# A nanobody against beta-lactamase

This site on beta-lactamase, the enzyme that hydrolyses beta-lactam antibiotics, posed a problem of mixed chemistry. Its helices and loops presented methionine, isoleucine, proline and alanine beside charged arginine and glutamate, so a binder had to cover nonpolar surface without stranding a charge away from water.

Target sequence: MFKEGSPIAYDAPAELKKWPSLKGERQKDRGPPYMVYNGTLADCVRELMGKPIKGISLYDIMTKPQAAFDQTVLSPGDAAEIAMRKDFPKA

Starting nanobody (VHH): QVQLVESGGGVVQPGRSLRLSCAASGFTFSDYMMGWYRQAPGKQRELVASIIDYFGLTYYADSVKGRFTISRDNSKNTMYLQMNSLKPEDTAVYYCAKGNGQIPPDEGAVWGQGTQVTVSS

Co-folded model of the target and the binder:
């Protein structure tokens, strides 16, 4: 997923978005995901990883590609991998 | 109040095994990353292993990979560290720690009291 050893630009702009849900499951046919938080990539990762496990799968982080990864959409699992990095900024 | 209680330490010969336990209370255990740290005399506390069960993520320090296995049982609010093929270099006080959500703990983290592991002939 992430290129090993590549630096992450933690200050890059990012948005935390939540998918519409019904009974805890994504309902893609009820519209696009909506922004619930924006800031740096690090801020969005920290915001997401601080949430309870229940319902966490309803979120994605939107950002731009960088040297460490090509994706523009980071899943909660991707965010967890970022948060476990030794270089992840402390708040 | 958050409480973490380590147990299972002891004095063992090199090559032997120990299983550490960390009993947790006072928080929703499954919502948090958990980890094992150790501190040898005169050294800084170091991360040994950590686990986020929900995302299927574990981490091991290079010095313990292949010998130690972290696990957790959320129904019992307990984390474990299976330590095989113990070496004298593993001698330390072992601490469990609760993360900040699914993020590794910082300087203000809640720690247990520790359990001593001594590996010597």
């Amino acid at each position: 997923m992430f290129k090993e050893g590549s630096p992450i630009a933690y200050d890059a702009p990012a948005e935390l978005k939540k998918w519409p849900s019904l009974k805890g499951e994504r309902q893609k046919d009820r519209g696009p995901p909506y922004m619930v938080y924006n800031g740096t990539l690090a801020d969005c990762v920290r915001e997401l990883m601080g949430k309870p496990i229940k319902g966490i799968s309803l979120y994605d982080i939107m950002t731009k590609p960088q040297a460490a990864f090509d994706q523009t959409v980071l899943s909660p699992g991707d965010a967890a991998e970022i948060a476990m990095r030794k270089d992840f900024p402390k708040a | 109040q958050v409480q973490l209680v380590e147990s299972g330490g002891g004095v063992v010969q090199p090559g032997r095994s120990l299983r550490l336990s960390c009993a947790a209370s006072g928080f929703t255990f499954s919502d948090y990353m958990m980890g094992w740290y150790r501190q040898a005399p005169g050294k800084q506390r170091e991360l040994v292993a950590s686990i986020i069960d929900y995302f299927g993520l574990t981490y091991y320090a290079d010095s313990v990979k292949g010998r130690f296995t972290i696990s957790r049982d959320n129904s019992k609010n307990t984390m474990y560290l299976q330590m095989n093929s113990l070496k004298p270099e593993d001698t330390a006080v072992y601490y469990c720690a609760k993360g900040n959500g699914q993020i590794p703990p910082d300087e203000g983290a809640v720690w247990g009291q520790g359990t001593q592991v001594t590996v010597s002939s």

The structures were computed, as were the binding outcomes judged from them; nothing was measured. Numbering is sequential along each chain and follows no antibody scheme.

In the starting model, the binder's D31 in CDR1 lay against target P52 and hydrogen-bonded to the backbone of target I53, while binder M33 met target M84. CDR2 brought I52, Y54, F55 and L57 to the interface, and CDR3 brought Q102 and I103. A script chose the mutations, and each mutant was made from and compared with the working design, meaning the best one so far.

1. The mutant with S50→V and F55→W showed a large loss of predicted affinity. Both positions sat in CDR2, where S50 had only grazed target M84 but F55 had nestled among target M49, I56, P76, G77 and A80. The mutant had no reliable pose. The larger indole may not have fitted the space around the phenyl ring, although the valine could also have contributed.

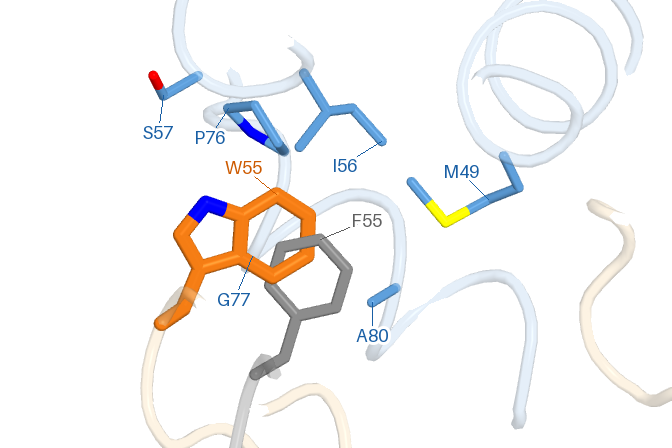
F55→W near target M49, I56, P76, G77 and A80, with the old side chain gray, the new one orange and target residues blue. Only one of the repeated predictions is pictured each time, with dashes for its possible hydrogen bonds; the discussion ignores those that don't recur across predictions.

2. Against the target, D31→L with Y59→F made for a worse predicted binder. In CDR1, leucine removed the carboxylate that could accept a hydrogen bond from the backbone of target I53. In CDR2, phenylalanine removed the hydroxyl from a residue that had merely brushed target M84 and K86. Losing the hydrogen bond was a plausible cause, but the mutant could not be placed with confidence.

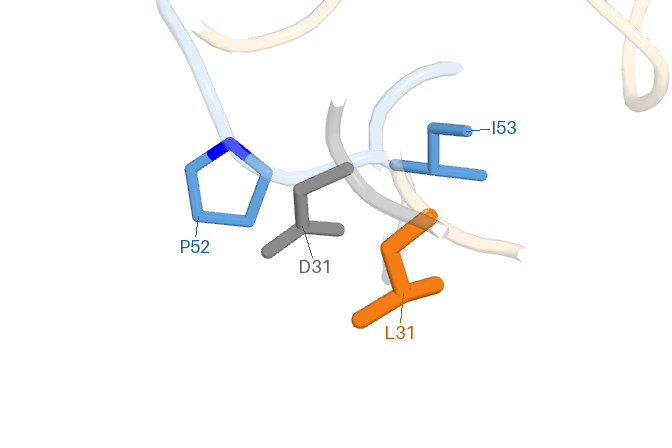
D31→L beside target P52 and I53.

3. In this binder, S30→T with G101→S sharply reduced modelled binding. S30 in CDR1 had scarcely reached target I53, and G101 in CDR3 had skimmed target M49 and G50. These slight contacts did not explain the result, and no dependable pose emerged. Glycine may have allowed a loop shape that serine disfavored.

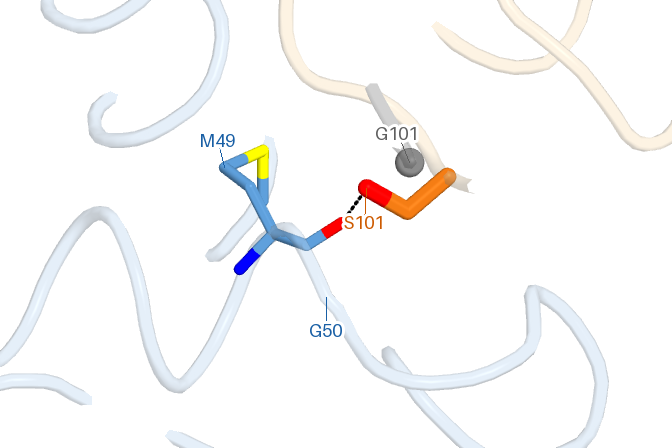
G101→S beside target M49 and G50.

4. The computed change in binding for Y54→G with Y59→N was a large decrease. Both mutations took rings out of CDR2, and the binder's placement became uncertain. Y54 had rested on target I53 and I56, whereas Y59 had hardly met target M84 and K86. Uncovering the isoleucines seemed the likelier cost, since glycine has no side chain to shield them.

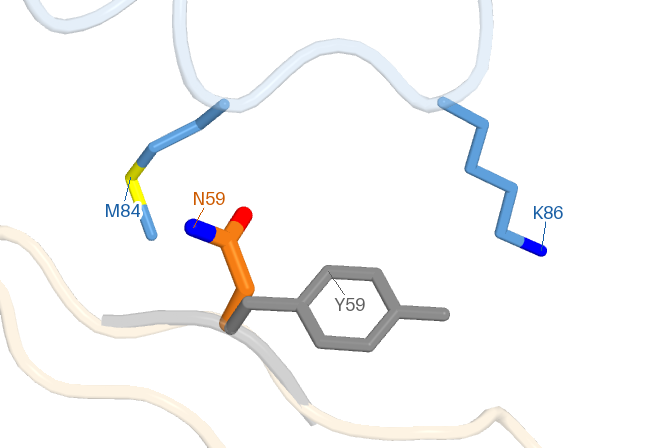
Y59→N near target M84 and K86, with the mutant laid onto the earlier design's pose.

5. The mutant with I52→F and Q102→I lost much of its predicted affinity. I52 in CDR2 had leaned on target M84. Q102 in CDR3 had lain against target M49 and I53, with a hydrogen bond between its backbone and that of M49. No trustworthy pose remained. A rigid ring might have crowded the target's M84, or isoleucine, which branches next to the backbone, might have disturbed that bond.

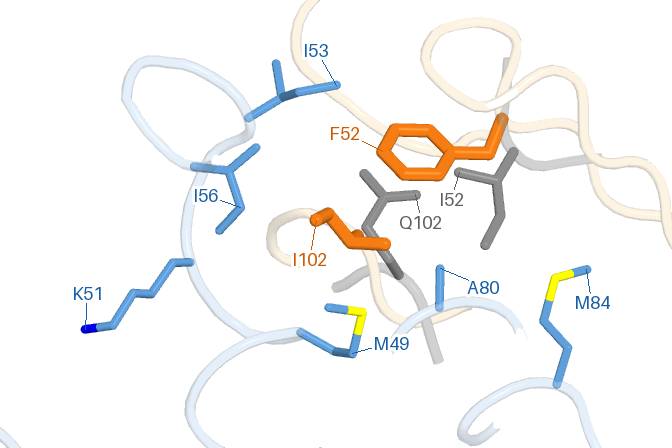
Q102→I and I52→F among target M49, I53, I56, A80 and M84.

6. Against the target, Y59→V with Q102→L made for a better predicted binder. In CDR2, V59 settled against target M84, which the tyrosine had only grazed. In CDR3, L102 kept the backbone hydrogen bond to target M49 and the packing against target M49 and I53. Leucine probably suited these nonpolar neighbors better than a polar amide had, but either mutation could have supplied the gain. Both entered the working design, which until then had been the starting sequence.

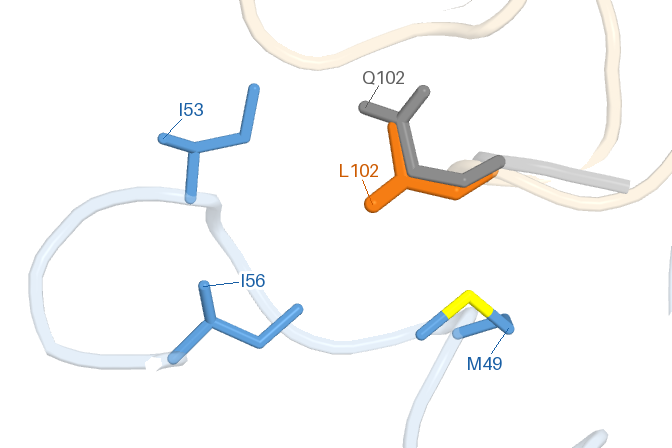
Q102→L beside target M49, I53 and I56.

7. In this binder, D31→N with I52→L greatly reduced expected binding. D31 in CDR1 had touched target P52 and bonded to the backbone of target I53, and I52 in CDR2 had contacted target M84. Though conservative, the pair left no reliable pose. A neutral amide may have been a weaker hydrogen-bond partner than the carboxylate, or leucine's shifted branch may have fitted poorly.

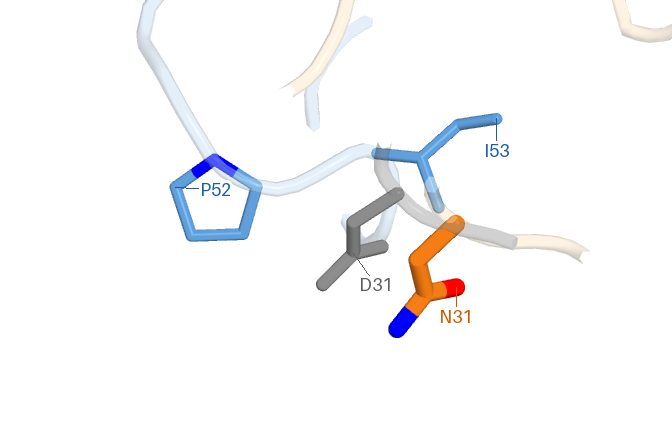
D31→N next to target P52 and I53.

8. For Y54→L with V59→Y, predicted binding decreased steeply. Within CDR2, the pair removed the ring from target I53 and I56 and reverted the valine that had reached target M84. The mutant could not be placed reliably. Because the starting design had held a pose with Y59, suspicion fell more on L54, which is nonpolar but lacks a broad, flat face.

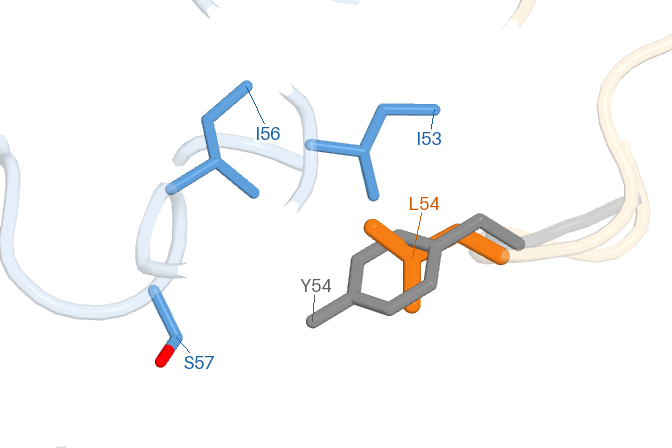
Y54→L beside target I53, I56 and S57.

9. The mutant with F55→A and G101→Y showed a large loss of computed affinity. F55 in CDR2 had covered target I56, P76, G77 and A80, a surface too wide for alanine's methyl group. Tyrosine added bulk in CDR3 where G101 had just reached target M49 and G50. A gap, a clash or both could have been responsible, and there was no credible pose to tell them apart.

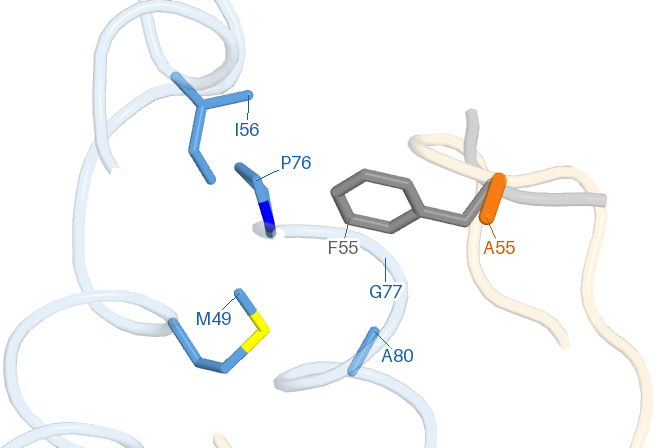
F55→A near target I56, P76, G77 and A80, with the mutant overlaid on the earlier design's pose.

10. Against the target, I103→L with E107→D made for a better binder in the model. Both positions lay in CDR3. L103 lay against target R46 and M49, as isoleucine had, and neither acid at 107 made lasting contact with the target. The contacts therefore left the gain unexplained, though leucine may have fitted better against the methionine and the arginine's hydrocarbon stem. Both mutations were carried forward.

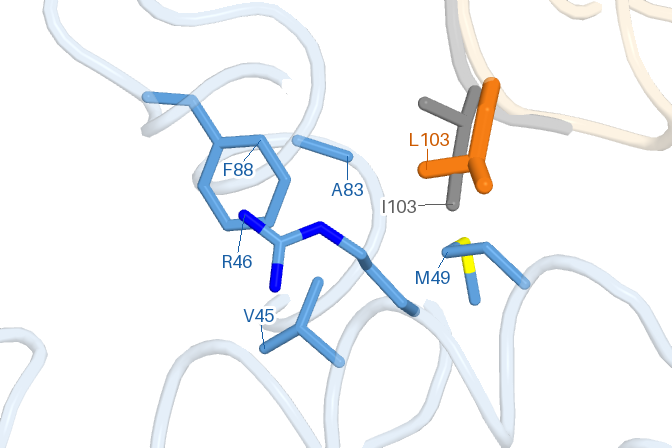
I103→L among target V45, R46, M49, A83 and F88.

11. In this binder, Y54→L with L102→G strongly reduced predicted binding. Y54 in CDR2 had covered target I53 and I56, and L102 in CDR3 had covered target M49 and I53. The pair thus trimmed nonpolar surface from both loops around the same target isoleucine, which may be why no convincing pose was found.

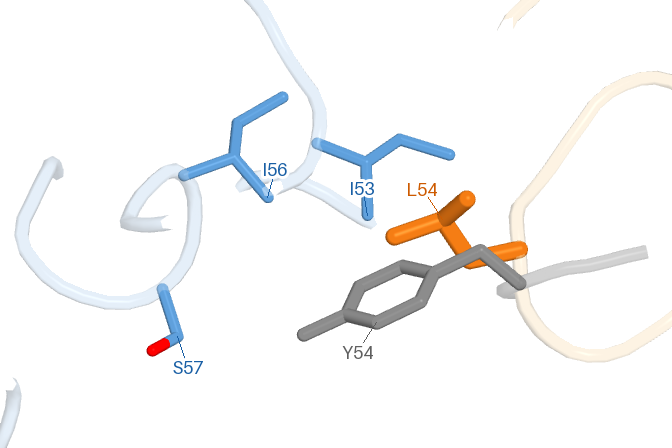
Y54→L near target I53, I56 and S57, with the mutant set onto the earlier design's pose.

12. The modelled change in binding for Y54→F with F55→Y was a large decrease. In effect, a hydroxyl moved from one CDR2 ring to the next, and the pose became unreliable. At 55 it may have been buried without a partner against target I56, P76, G77 and A80. The hydroxyl of Y54 might also have mattered, although that residue had shown only packing, against target I53 and I56.

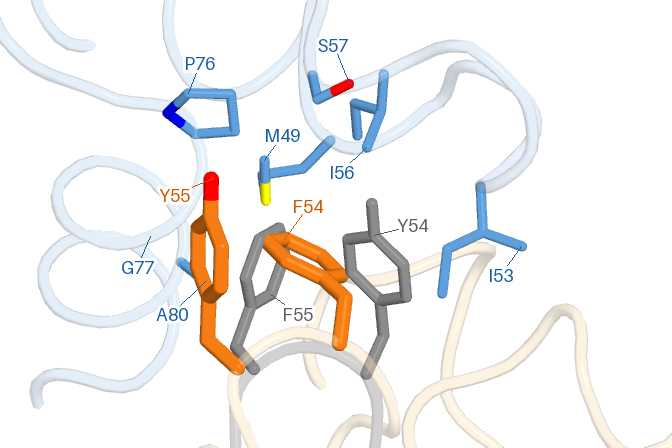
Y54→F and F55→Y among target I53, I56, P76, G77 and A80.

13. The mutant with L102→W and L103→I showed a steep loss of predicted affinity. The CDR3 leucines had shared target M49, with L102 also on target I53 and L103 on target R46. The new placement was uncertain. Earlier designs had accommodated I103, so the likelier cause was a tryptophan too bulky for a spot where the two backbones came close enough to hydrogen-bond.

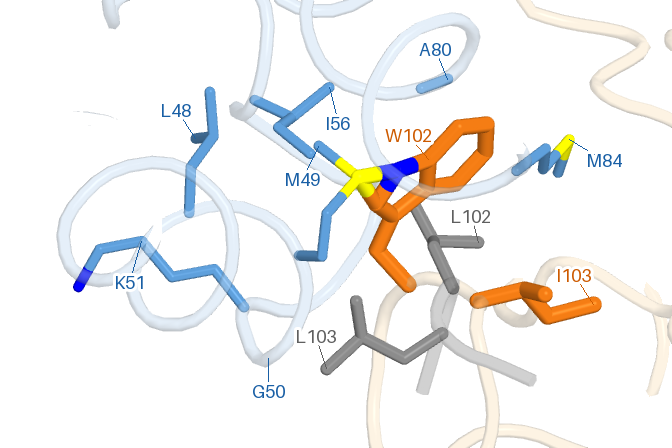
L102→W and L103→I near target M49, G50, I56, A80 and M84.

14. Against the target, M33→Y with N100→R made for a better predicted binder. By this stage M33 in CDR1 no longer touched the target consistently, and Y33 restored the contact with target M84. Aromatic rings often pair well with methionine's polarizable sulfur. R100 in CDR3 only brushed target M49, as asparagine had. The contacts pointed to tyrosine, but its effect was not isolated, and both mutations joined the working design.

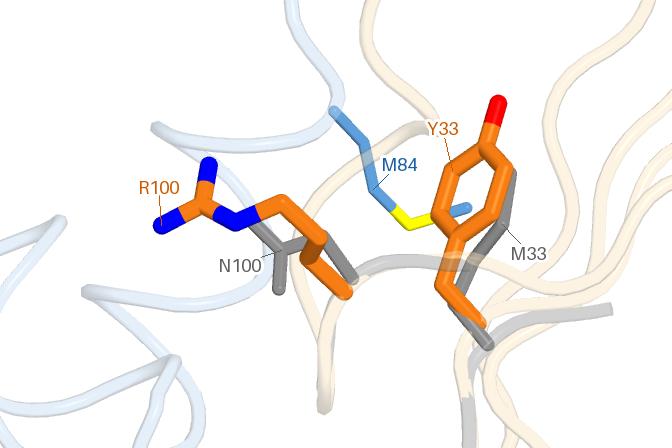
N100→R and M33→Y with target M84.

15. In this binder, Y33→M with L102→G greatly reduced computed binding. M33 in CDR1 still met target M84. G102 in CDR3 kept the backbone hydrogen bond to target M49 but lost the packing against target M49 and I53. Elsewhere, binder F55 gained contact with target I56, and binder D31 lost contact with target I53. This suggested that the backbone bond needed a side chain packed beside it, though losing the ring at 33 may have added to the cost.

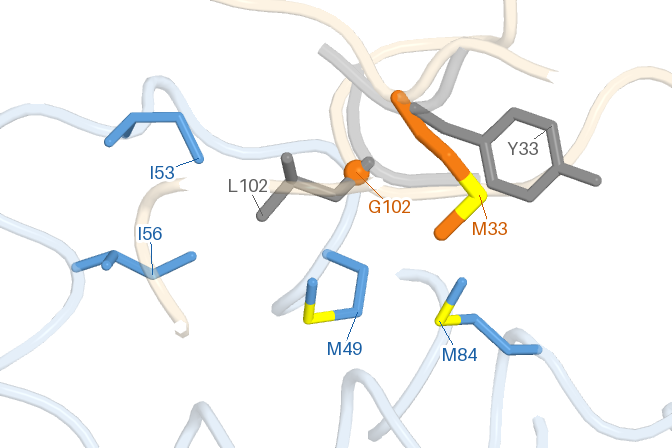
L102→G and Y33→M among target M49, I53, I56 and M84.

16. For I52→V with L103→F, expected binding decreased sharply. The shorter V52 in CDR2 lost its steady contact with target M84. F103 in CDR3 kept target R46 and M49 and also reached target A83 and F88. Touching more residues was not enough: either the loss at 52 outweighed the new contacts, or the ring itself fitted awkwardly.

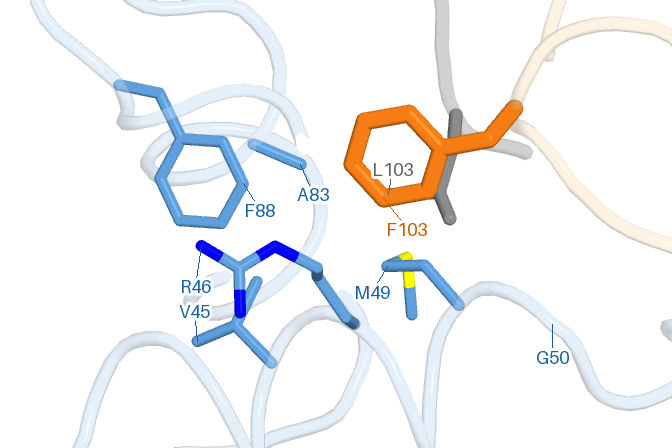
L103→F among target R46, M49, A83 and F88.

The best design overall was mutant 14, which carried M33→Y, Y59→V, N100→R, Q102→L, I103→L and E107→D. It was predicted to bind far better than the starting nanobody, with moderate confidence in its modelled interface.

Final sequence: QVQLVESGGGVVQPGRSLRLSCAASGFTFSDYYMGWYRQAPGKQRELVASIIDYFGLTVYADSVKGRFTISRDNSKNTMYLQMNSLKPEDTAVYYCAKGRGLLPPDDGAVWGQGTQVTVSS

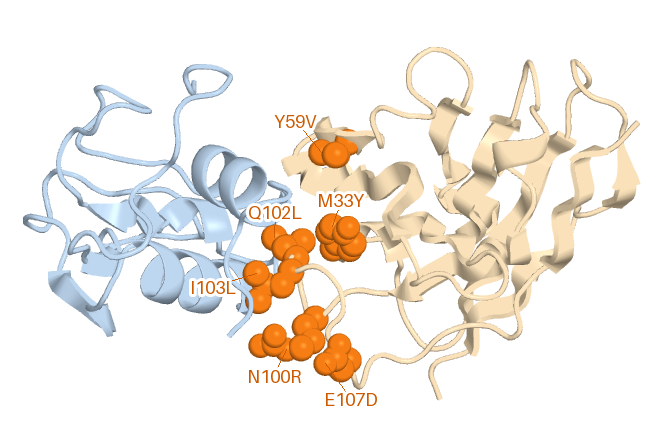
The whole final complex, with the target pale blue, the binder pale orange and the side chains that differ from the start as orange spheres.

The predictions favored a closely fitted, mostly nonpolar binding surface. Around target M84, they favored an aromatic ring at binder position 33 and the aliphatic I52, L57 and V59, with the unmutated L57 also covering target A80 and E81. They favored keeping both CDR2 rings, Y54 over target I53 and I56, and F55 over target P76, G77 and A80. In CDR3 they favored L102, packed against target M49 and I53 and bonded through its backbone to M49, and L103 against target R46 and M49. Binder D31 stayed beside target I53, while R100 and D107 were retained without a clear interface role.

Because mutations came in pairs, the cautions are inferences. The predictions went against mutants that replaced binder D31, gave G101 a side chain, reshaped I52, or altered either CDR2 ring, even by a hydroxyl. They also went against those with glycine, isoleucine or tryptophan at 102, or phenylalanine at 103. At this site they favored matching the size and branching of each nonpolar side chain to its place over simply adding hydrophobic bulk.